# Antibody Fv variants against UPF0102 protein Cphy_2398

The target was UPF0102 protein Cphy_2398 from Lachnoclostridium phytofermentans.

Target sequence: MNKKVEGLTKETEAANYLSEQGYQILARNYRCRLGEIDIVARENGYLVFVEVKYRTNVEKGFPEEAITIQKQRRITNTAKYYLLVNRLPESTPCRFDVVVMLKEEIRLIKNAFDAYGS

Starting Fv, with heavy (HC) and light (LC) chains each numbered sequentially: VH: EVQLVQSGAEVKKPGSSVKVSCKASGGTDFGYEISWVRQAPGQGLEWMGGIIPALGLTNYAQKFQGRVTITADESTSTAYMELSSLRSEDTAVYYCARAVVLLHDGVIDSWGQGTLVTVSS VL: NFMLTQPHSVSESPGKTVTISCTRSSGSITDDYVYWYQQRPGSAPTTVIYRNTERKSGVPDRFSGSIDSSSNSASLTISGLKTEDEADYYCQSNDLRLLEDVFGGGTKLTVL

Predicted structure:
């Protein structure tokens, strides 16, 4: 199974997990010219933009996973584009979450980072 | 459907600048994205840069970085492309183009009519 | 940037089918959407296909777009060729690393 197919399987697992946690999945693999977002969902009154991180090989369990500044910028700009295209106001309550998958374990990090830049 | 109407043809000397306008006609906005694309005589399409006015985001092709400036005036629904330090190889038709998502899942694309810029001594 | 390579020209008889390829040089053709534009002599381009396979309103259904991950390419297929299909055709995608749009070199379609 190539890495692209394996990544889609892991995103499906993440989406199922989020649904179990009360998230309503709105979109998967959202793409525009500014970047991409793995999962767009609604939870607890927030529009949530989710990055899925997958690890196969960590000896000490779950490390805290940092998203690079460049990746945060791309996700933020893509989220702003999502709001624009869907005619949602800039005041829409938004959140950026991360799902970290290590083998069979899943960690959900709510508010993993704030909107980068303007 | 929104129409994009561009400013008229221009003849310029090497080393000068040109500013081409692109006005959305028949609508109140010029969409979510405006791109500028040029085509030298007998050549293909070449992307120069673009702007998403509502987000204040601009991107330029590396080839044109430092010579091109793209701006927008939302009050007049007009985007602008300014190319400085003109050379003879900048002789081309310059197009604006955009995408708009309105009321349904479709993307409405529009291309301006093109603006011929001739750079000659 | 990656490059999008198209054949320089193709020709075919009326009523026949032609396929115009668009091969991406690095990264995956599936990394971003592919668009197709038609340009008749002396005219601005018009959009034919957006988001890989979707026809713009008013484009005849004999035009179709497809993606082939194994050859890292996109294709525009025109069946039932008509003389009015004679034009230049361009593919386009986005380089997400640089946030730049990339056009193919263009293909001149001649209908004999």
């Amino acid at each position: 199974m190539n890495k692209k197919v394996e990544g889609l399987t892991k995103e499906t697992e993440a989406a199922n997990y989020l649904s179990e946690q009360g998230y309503q999945i709105l979109a998967r693999n959202y793409r525009c010219r500014l970047g991409e977002i793995d999962i767009v969902a609604r939870e607890n009154g927030y529009l949530v933009f989710v990055e899925v991180k997958y690890r196969t090989n960590v000896e000490k369990g779950f490390p805290e996973e940092a998203i690079t500044i460049q990746k945060q910028r791309r996700i933020t700009n893509t989220a702003k584009y999502y709001l624009l295209v869907n005619r949602l106001p800039e005041s829409t309550p938004c959140r950026f979450d991360v799902v970290v998958m290590l083998k069979e374990e899943i960690r959900l990090i709510k508010n993993a980072f704030d909107a980068y830049g303007s | 459907e929104v129409q994009l109407v561009q400013s008229g043809a221009e003849v310029k000397k090497p080393g000068s600048s040109v500013k081409v306008s692109c006005k959305a006609s028949g609508g109140t906005d010029f969409g979510y994205e405006i791109s500028w694309v040029r085509q030298a005589p007998g050549q293909g399409l070449e992307w120069m840069g673009g702007i998403i006015p509502a987000l204040g985001l601009t991107n330029y092709a590396q080839k044109f970085q430092g010579r091109v400036t793209i701006t927008a005036d939302e009050s007049t629904s007009t985007a602008y492309m300014e190319l400085s330090s003109l050379r003879s190889e900048d002789t081309a038709v310059y197009y604006c183009a955009r995408a708009v998502v309105l009321l349904h899942d479709g993307v409405i694309d529009s291309w301006g009519q093109g603006t011929l810029v001739t750079v000659s001594s | 940037n990656f490059m999008l390579t198209q054949p320089h020209s193709v020709s075919e008889s009326p009523g026949k089918t032609v396929t115009i390829s668009c091969t991406r040089s690095s990264g995956s053709i599936t990394d971003d959407y592919v668009y197709w534009y038609q340009q008749r002599p002396g005219s601005a381009p018009t959009t034919v296909i957006y988001r890989n396979t979707e026809r713009k309103s008013g484009v005849p259904d004999r035009f179709s777009g497809s993606i082939d991950s194994s050859s890292n390419s996109a294709s525009l297929t025109i069946s039932g060729l008509k003389t009015e299909d004679e034009a230049d055709y361009y593919c386009q995608s986005n380089d997400l690393r640089l946030l730049e749009d990339v056009f193919g070199g263009g293909t001149k379609l001649t209908v004999l």

All structures and binding outcomes here were computed rather than measured.

## LC R97P

The first candidate put proline at LC R97 in CDR-L3. The starting design had no reliable pose, so the arginine's contacts were unknown. The predicted effect on affinity was detrimental. The variant could not be placed either, leaving no contacts to explain the result, and the start remained the working design.

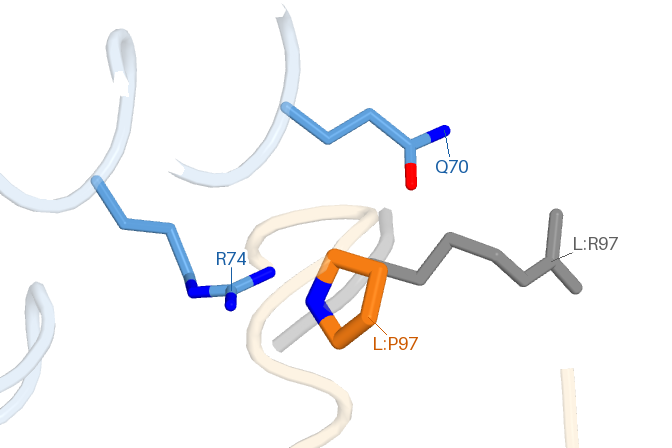
LC R97P near target Q70 and R74, with the old binder laid onto the new pose, the old side chain gray, the new one orange and target residues blue. These views use one predicted model apiece and draw its polar contacts as dashes; the text follows the consensus of the predictions, so the two can differ.

## LC N94L

Leucine replaced LC N94, a CDR-L3 residue whose contacts were likewise unknown. The model indicated improved binding, and the edit was carried forward. The Fv now had a defined pose, with LC L94 grazing target C32 and R33. A side chain somewhat larger than asparagine may have fitted this spot better, though such light contact was only a partial explanation.

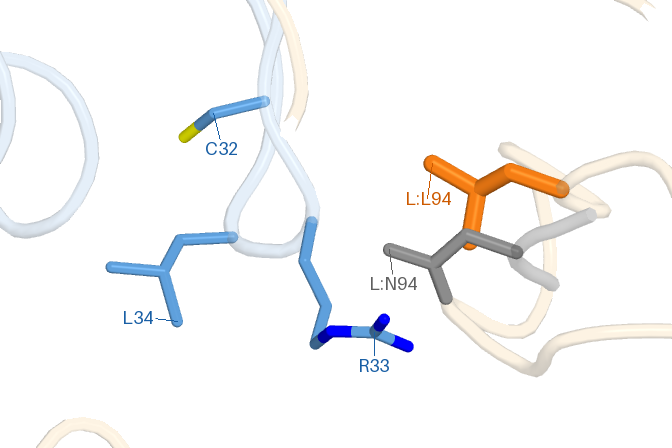
LC N94L with target C32, R33 and L34.

## HC E33Y

Tyrosine replaced HC E33 in CDR-H1, which had formed a salt bridge with target R33 and a hydrogen bond to target Y81. What the edit did, in the prediction, was reduce binding, and it was dropped. No dependable pose remained. The ring may have been too bulky for the site, besides offering the arginine no opposite charge.

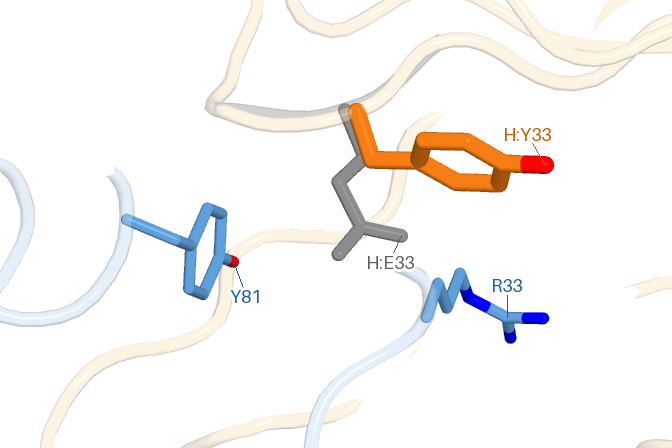
HC E33Y with target R33 and Y81.

## HC E33Q/H104Q

Glutamine replaced both HC E33, the partner of target R33 and Y81, and HC H104 in CDR-H3, which had brushed target R31. The pair was predicted to weaken binding greatly and was not kept. The complex could not be modelled with confidence. Losing the glutamate's charge may have mattered in this background, but neither edit was tested alone.

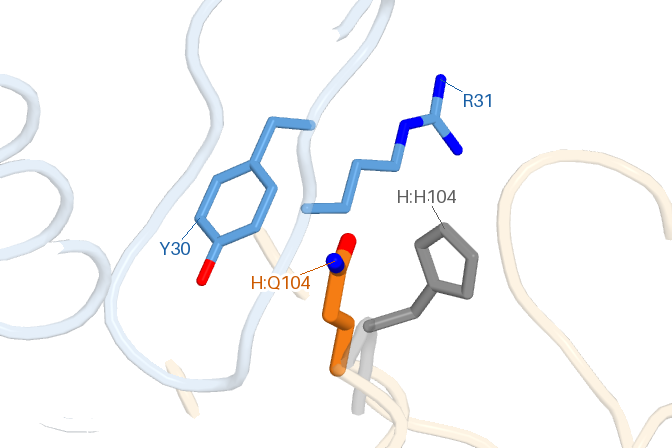
HC H104Q with target Y30 and R31.

## HC Y32F and LC L99D

This candidate removed the hydroxyl of HC Y32 in CDR-H1, which had rested on target L84, and put aspartate at LC L99 in CDR-L3, which had lain against target L34 and R74. Carrying both edits, the binder formed a far weaker predicted interaction than the working design, which was retained. The pose was uncertain. A short, charged side chain would plausibly cover target L34 poorly, although the HC edit may also have contributed.

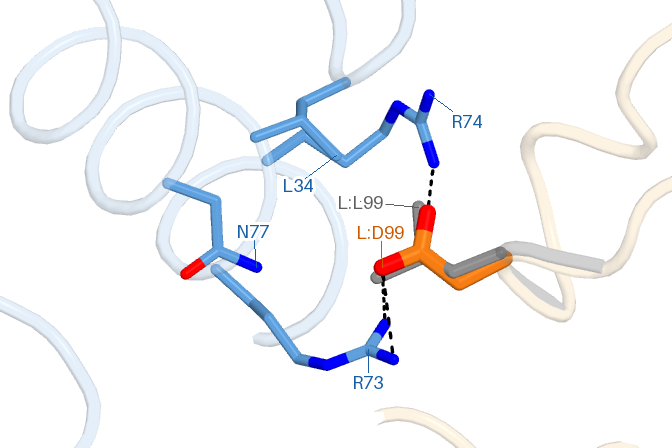
LC L99D with target L34, R73, R74 and N77, the old binder laid onto the new pose.

## HC G31R/L57I

Arginine replaced HC G31 in CDR-H1, which had made no lasting contact, and isoleucine replaced HC L57 in CDR-H2, which had packed against target L34 and N77. The variant was expected to gain affinity and became the working design.

HC R31 lay against target L84, despite the nearby positive charge of target R87, while HC I57 kept the leucine's partners. HC E33 and LC L94 now packed against target R33. A hydrogen bond from HC N59 to the target R33 backbone was lost, as was the packing of HC V101 on target V85 and of LC L96 on target R31. Arginine's long aliphatic stem may have covered surface that glycine could not reach, but the two edits were not separated.

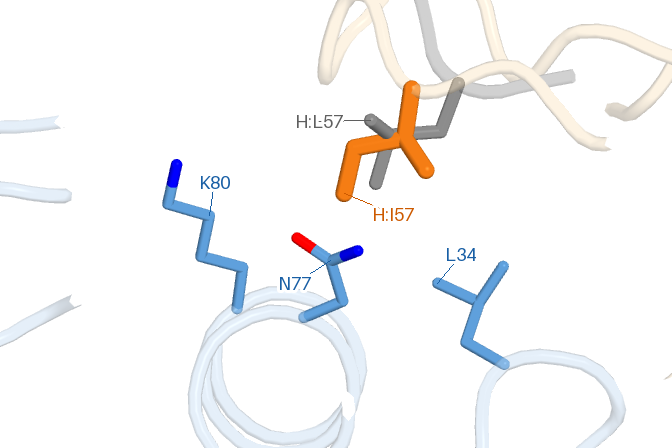
HC L57I with target L34, N77 and K80.

## HC R31W

Tryptophan replaced the new HC R31, which had sat on target L84 near target R87. The computed effect on affinity was detrimental, so arginine stayed. The indole only skimmed target L84, although HC V101 gained a backbone hydrogen bond to target Y81 and HC H104 gained packing and a hydrogen bond at target R31. A flexible chain probably settled against target L84 more easily than a rigid ring, even at the cost of some charge repulsion.

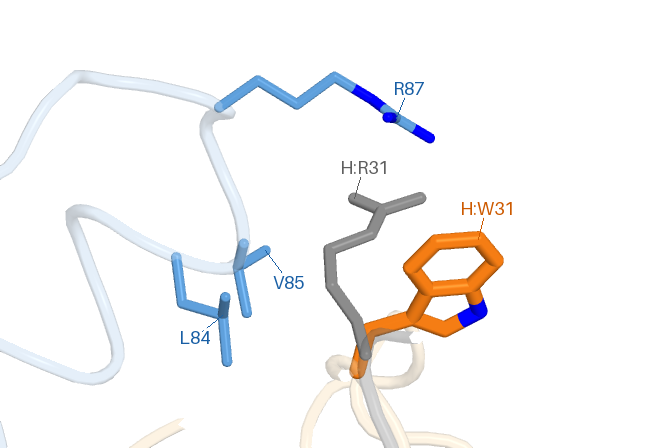
HC R31W with target L84, V85 and R87.

## LC R97Y/L99W

Aromatic residues replaced LC R97, whose backbone had hydrogen-bonded to target R74, and LC L99, which had packed against target L34 and R74. The model indicated severely impaired binding, and both edits were discarded. No trustworthy pose emerged. The large rings may have crowded CDR-L3 around target R74, though no contacts were available to confirm this.

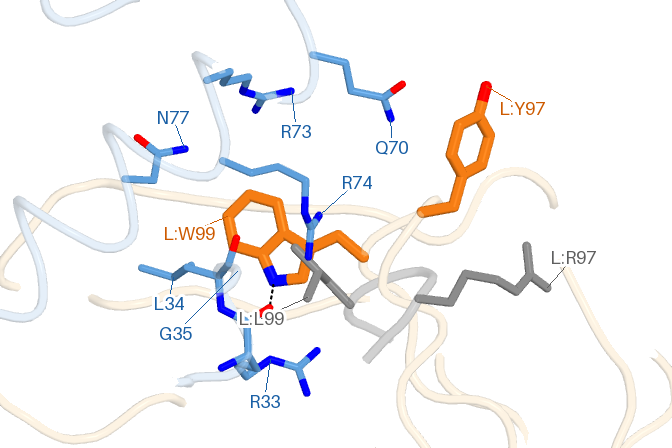
LC R97Y/L99W with target residues including L34, Q70, R73 and R74.

## LC R97P/L99D

Proline and aspartate went into the same positions, where LC R97 had supplied the backbone bond to target R74 and LC L99 had covered target L34 and R74. In essence, the pair sharply reduced predicted binding, and the working design stood. The pose was again unresolved. Proline restricts the backbone and may have distorted the loop, while aspartate removed a nonpolar surface, but their shares were unknown.

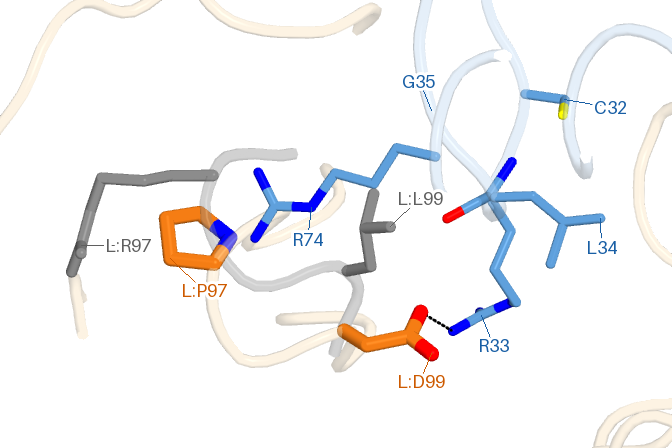
LC R97P/L99D with target C32, R33, L34, G35 and R74.

## HC V101F and LC L96Q

Phenylalanine replaced HC V101 in CDR-H3, which had grazed target Y81 and V85. Glutamine replaced LC L96 in CDR-L3, which had lightly touched target R31, C32 and R74. The pair probably weakened modelled binding and was not adopted.

HC F101 made only the same faint contacts, whereas LC Q96 packed against target G35 and made a backbone hydrogen bond to target R74. HC S35 gained a hydrogen bond to target R33, and LC T30 and Y33 gained packing on target K4 and R31, respectively. These added contacts did not explain the outcome.

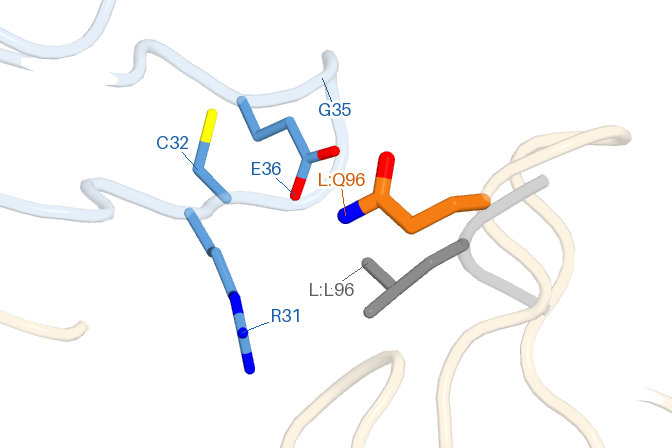
LC L96Q with target R31, C32, G35 and E36.

## HC L102W and LC L94Q

Tryptophan replaced HC L102 in CDR-H3, which had rested on target V85, and glutamine replaced LC L94, which had rested on target R33. With these edits, the binder's computed interaction was weaker than that of the working design, so neither was kept.

HC W102 scarcely reached target V85, while LC Q94 kept the packing on target R33 and hydrogen-bonded to its backbone. LC D32 gained a salt bridge to target R31, and LC D31 lost one to target K4. This mixed exchange pointed to no clear cause.

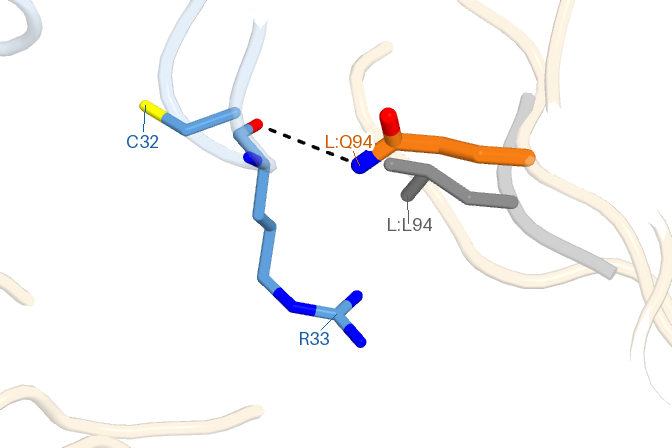
LC L94Q with target C32 and R33.

## HC L102W and LC L98T

Tryptophan again replaced HC L102, the partner of target V85, this time with threonine at LC L98, which had brushed target R74. The variant was expected to roughly keep the affinity of the working design and was not carried forward.

Both new residues touched those partners only lightly. HC R31 gained packing on target R87, and HC V101 gained packing on target L84 and a backbone hydrogen bond to target Y81. The salt bridge from LC D31 to target K4 disappeared again, suggesting that its loss alone had not decided the previous result.

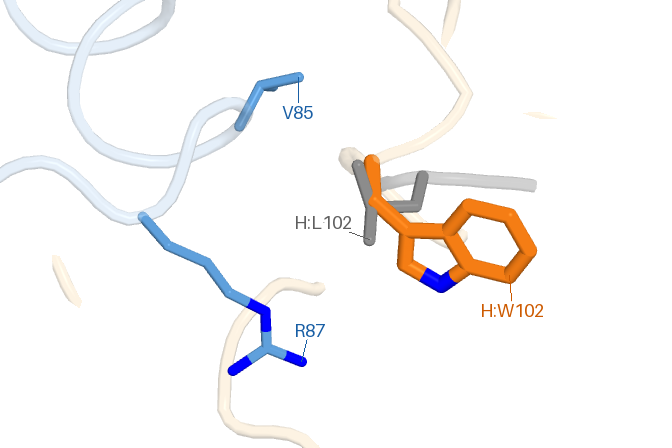
HC L102W with target V85 and R87.

## HC V101L/G106A

Two CDR-H3 residues each grew by one carbon: HC V101, which had only grazed target Y81 and V85, and HC G106, which had made no persistent contact. The model indicated greatly improved binding, and this candidate became the working design.

HC L101 packed against target Y81, and HC A106 just reached target R33. The backbones of HC L102 and L103 gained hydrogen bonds to target Y81 and Y30, respectively, and HC R31 packed against target R87. Leucine may have offered the reach that valine lacked without phenylalanine's bulk, while alanine may have steadied the loop. The credit belonged to the pair.

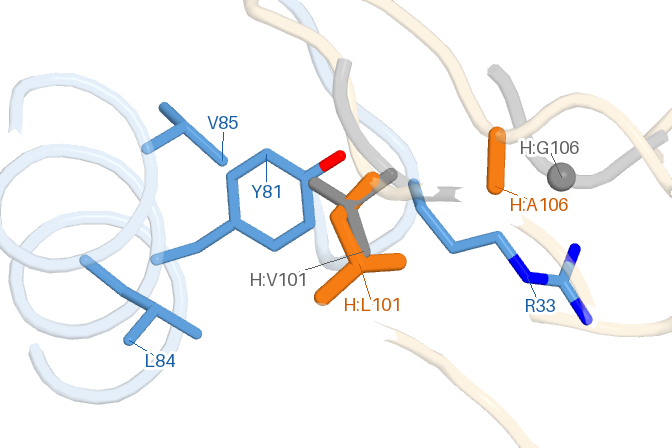
HC V101L/G106A with target R33, Y81, L84 and V85.

## LC L96N

Asparagine replaced LC L96, which by now packed against target R31 and G35 and made a backbone hydrogen bond to target R74. Essentially no effect on affinity was expected, and leucine stayed. LC N96 made only glancing contact with target R31, C32, G35, E36 and R74. HC R31 gained packing on target V85, and HC A106 took over from HC E33 in packing against target R33. Either these shifts compensated or the leucine's contacts had contributed little.

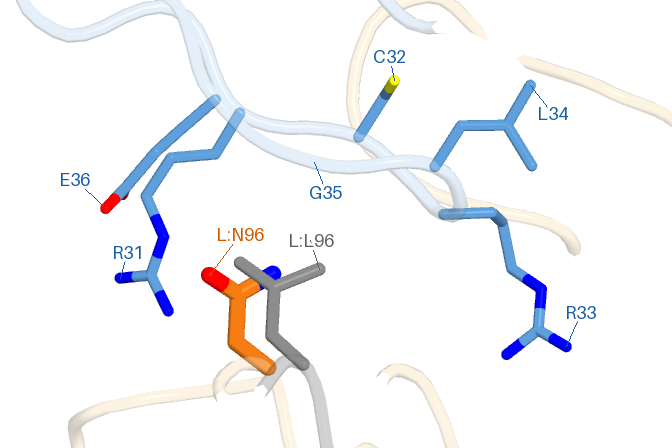
LC L96N with target residues R31 through E36.

## HC L103M and LC L94M

Methionine replaced both HC L103, which had held target Y30 through packing and a backbone hydrogen bond, and LC L94, which had lain against target R33. The model indicated largely unaltered binding, and the leucines were retained. Both methionines preserved those contacts, and HC M103 also reached target Y82. Packing on target R33 passed from HC E33 to HC A106, and LC D32 lost its salt bridge to target R31. Methionine, flexible and nonpolar, apparently did much the same job as leucine.

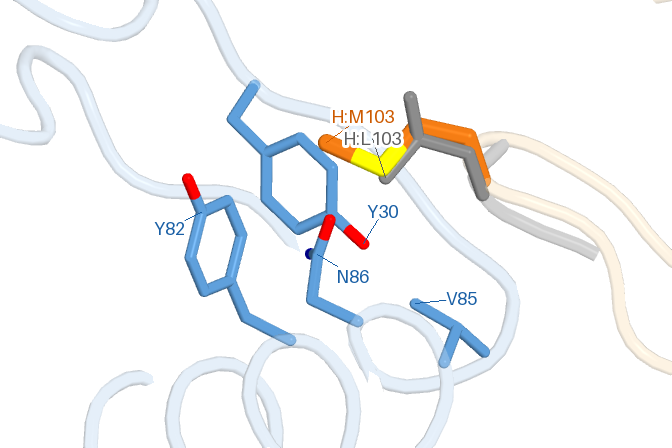
HC L103M with target Y30, Y82, V85 and N86.

## HC H104N and LC L99D

Asparagine replaced HC H104, which had packed against target Y30 and hydrogen-bonded to the target R31 backbone. Aspartate replaced LC L99, which had covered target L34 and R74. What the pair did was reduce predicted binding slightly, and it was set aside.

HC N104 kept the hydrogen bond but lost the packing. LC D99 traded its packing for a salt bridge to target R74, and LC R97 lost its backbone bond to that arginine. The new charge pair may have partly repaid these losses. The penalty was milder than in earlier candidates containing LC L99D, but both the background and the accompanying edit differed.

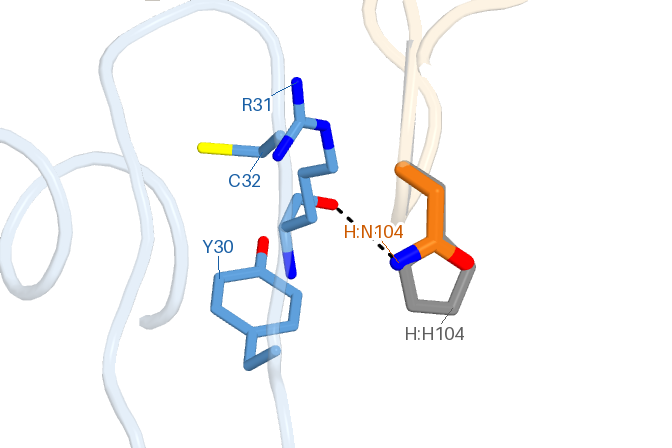
HC H104N with target Y30, R31 and C32.

## LC L94Q

Glutamine was tried alone at LC L94, which had packed against target R33. The edit had no appreciable effect on computed binding and was not adopted. LC Q94 hydrogen-bonded to the target R33 backbone instead. Packing on target R33 shifted from HC E33 to HC A106, packing on target G35 shifted from LC L96 to LC L99, and LC D32 lost its salt bridge to target R31. Since glutamine and methionine were both tolerated, size seemed to matter more here than hydrophobicity.

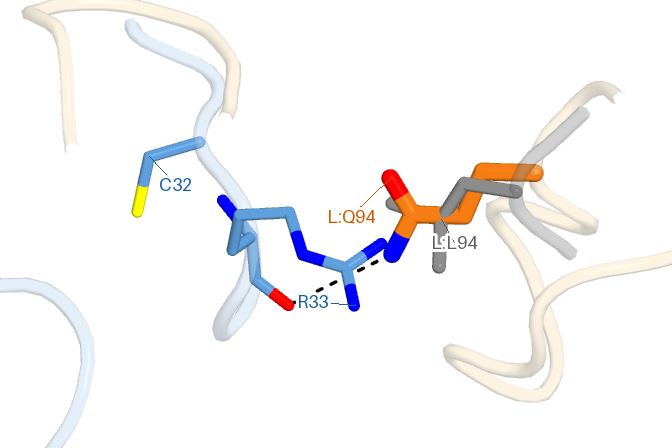
LC L94Q beside target C32 and R33.

## HC E33N and LC L96T

Asparagine replaced HC E33, which had packed and formed a salt bridge with target R33. Threonine replaced LC L96, the partner of target R31, G35 and R74. The variant was predicted to keep about the same affinity, and the working design stood.

HC N33 only brushed target R33, as LC T96 did target R74. LC D31 and D32 lost their backbone hydrogen bond and salt bridge, respectively, to target R31. The contacts did not explain this tolerance, but the HC E33 salt bridge appeared dispensable in this background.

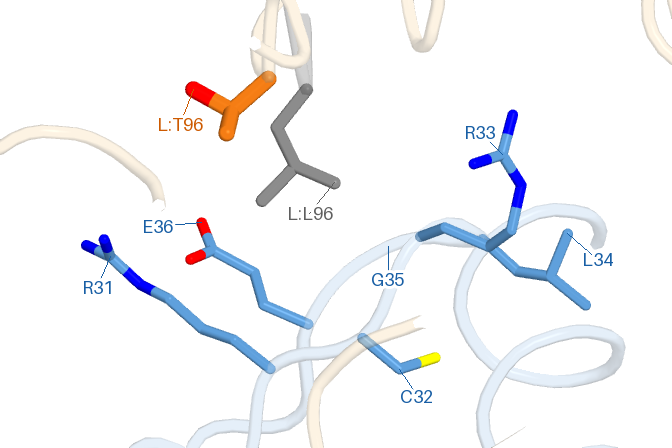
LC L96T with target residues R31 through E36.

## HC G31R/L57I/V101L/G106A and LC N94L

The best design overall combined these edits. Its predicted binding was far better than that of the start, and its interface was modelled with confidence.

Final sequence: VH: EVQLVQSGAEVKKPGSSVKVSCKASGGTDFRYEISWVRQAPGQGLEWMGGIIPALGITNYAQKFQGRVTITADESTSTAYMELSSLRSEDTAVYYCARAVLLLHDAVIDSWGQGTLVTVSS VL: NFMLTQPHSVSESPGKTVTISCTRSSGSITDDYVYWYQQRPGSAPTTVIYRNTERKSGVPDRFSGSIDSSSNSASLTISGLKTEDEADYYCQSLDLRLLEDVFGGGTKLTVL

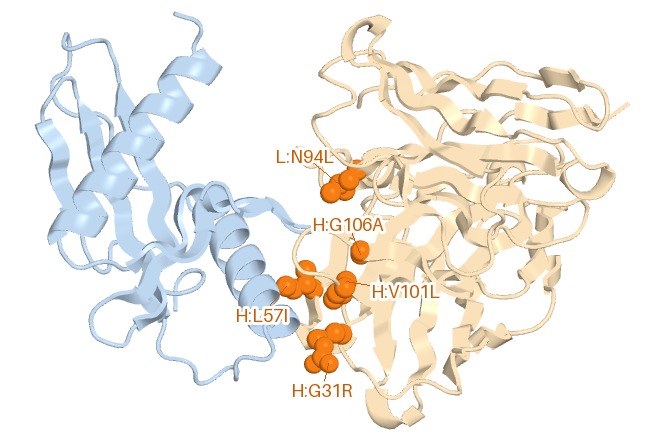
The whole final complex, with the target pale blue, the binder pale orange and side chains that differ from the start as orange spheres.

The predictions favored medium-sized aliphatic side chains against the target's helical face and neighboring loop. HC L101 and I52 met target Y81, HC I52, HC I57 and LC L99 covered target L34, and HC F30, A54, L55 and the flexible R31 surrounded target L84. Leucine at HC 101 together with alanine at HC 106 gave the largest predicted gain, with the CDR-H3 backbone hydrogen-bonded to target Y30 and Y81 and HC H104 packed against target Y30.

Around the target's arginines, the favored design mixed packing with polar contacts. HC E33 and LC D101 paired with target R33, LC D32 paired with target R31, and the CDR-L3 backbone held target R74. LC 94 suited leucine, methionine or glutamine, and LC 96 accepted small polar residues. Some salt bridges could be lost at little predicted cost once CDR-H3 was well seated.

The predictions argued against large aromatics at HC 31 and 33 and against proline at LC 97. On the less direct evidence of combined edits, they also disfavored HC E33Q/H104Q, aromatics at LC 97 and 99, and aspartate in place of LC L99.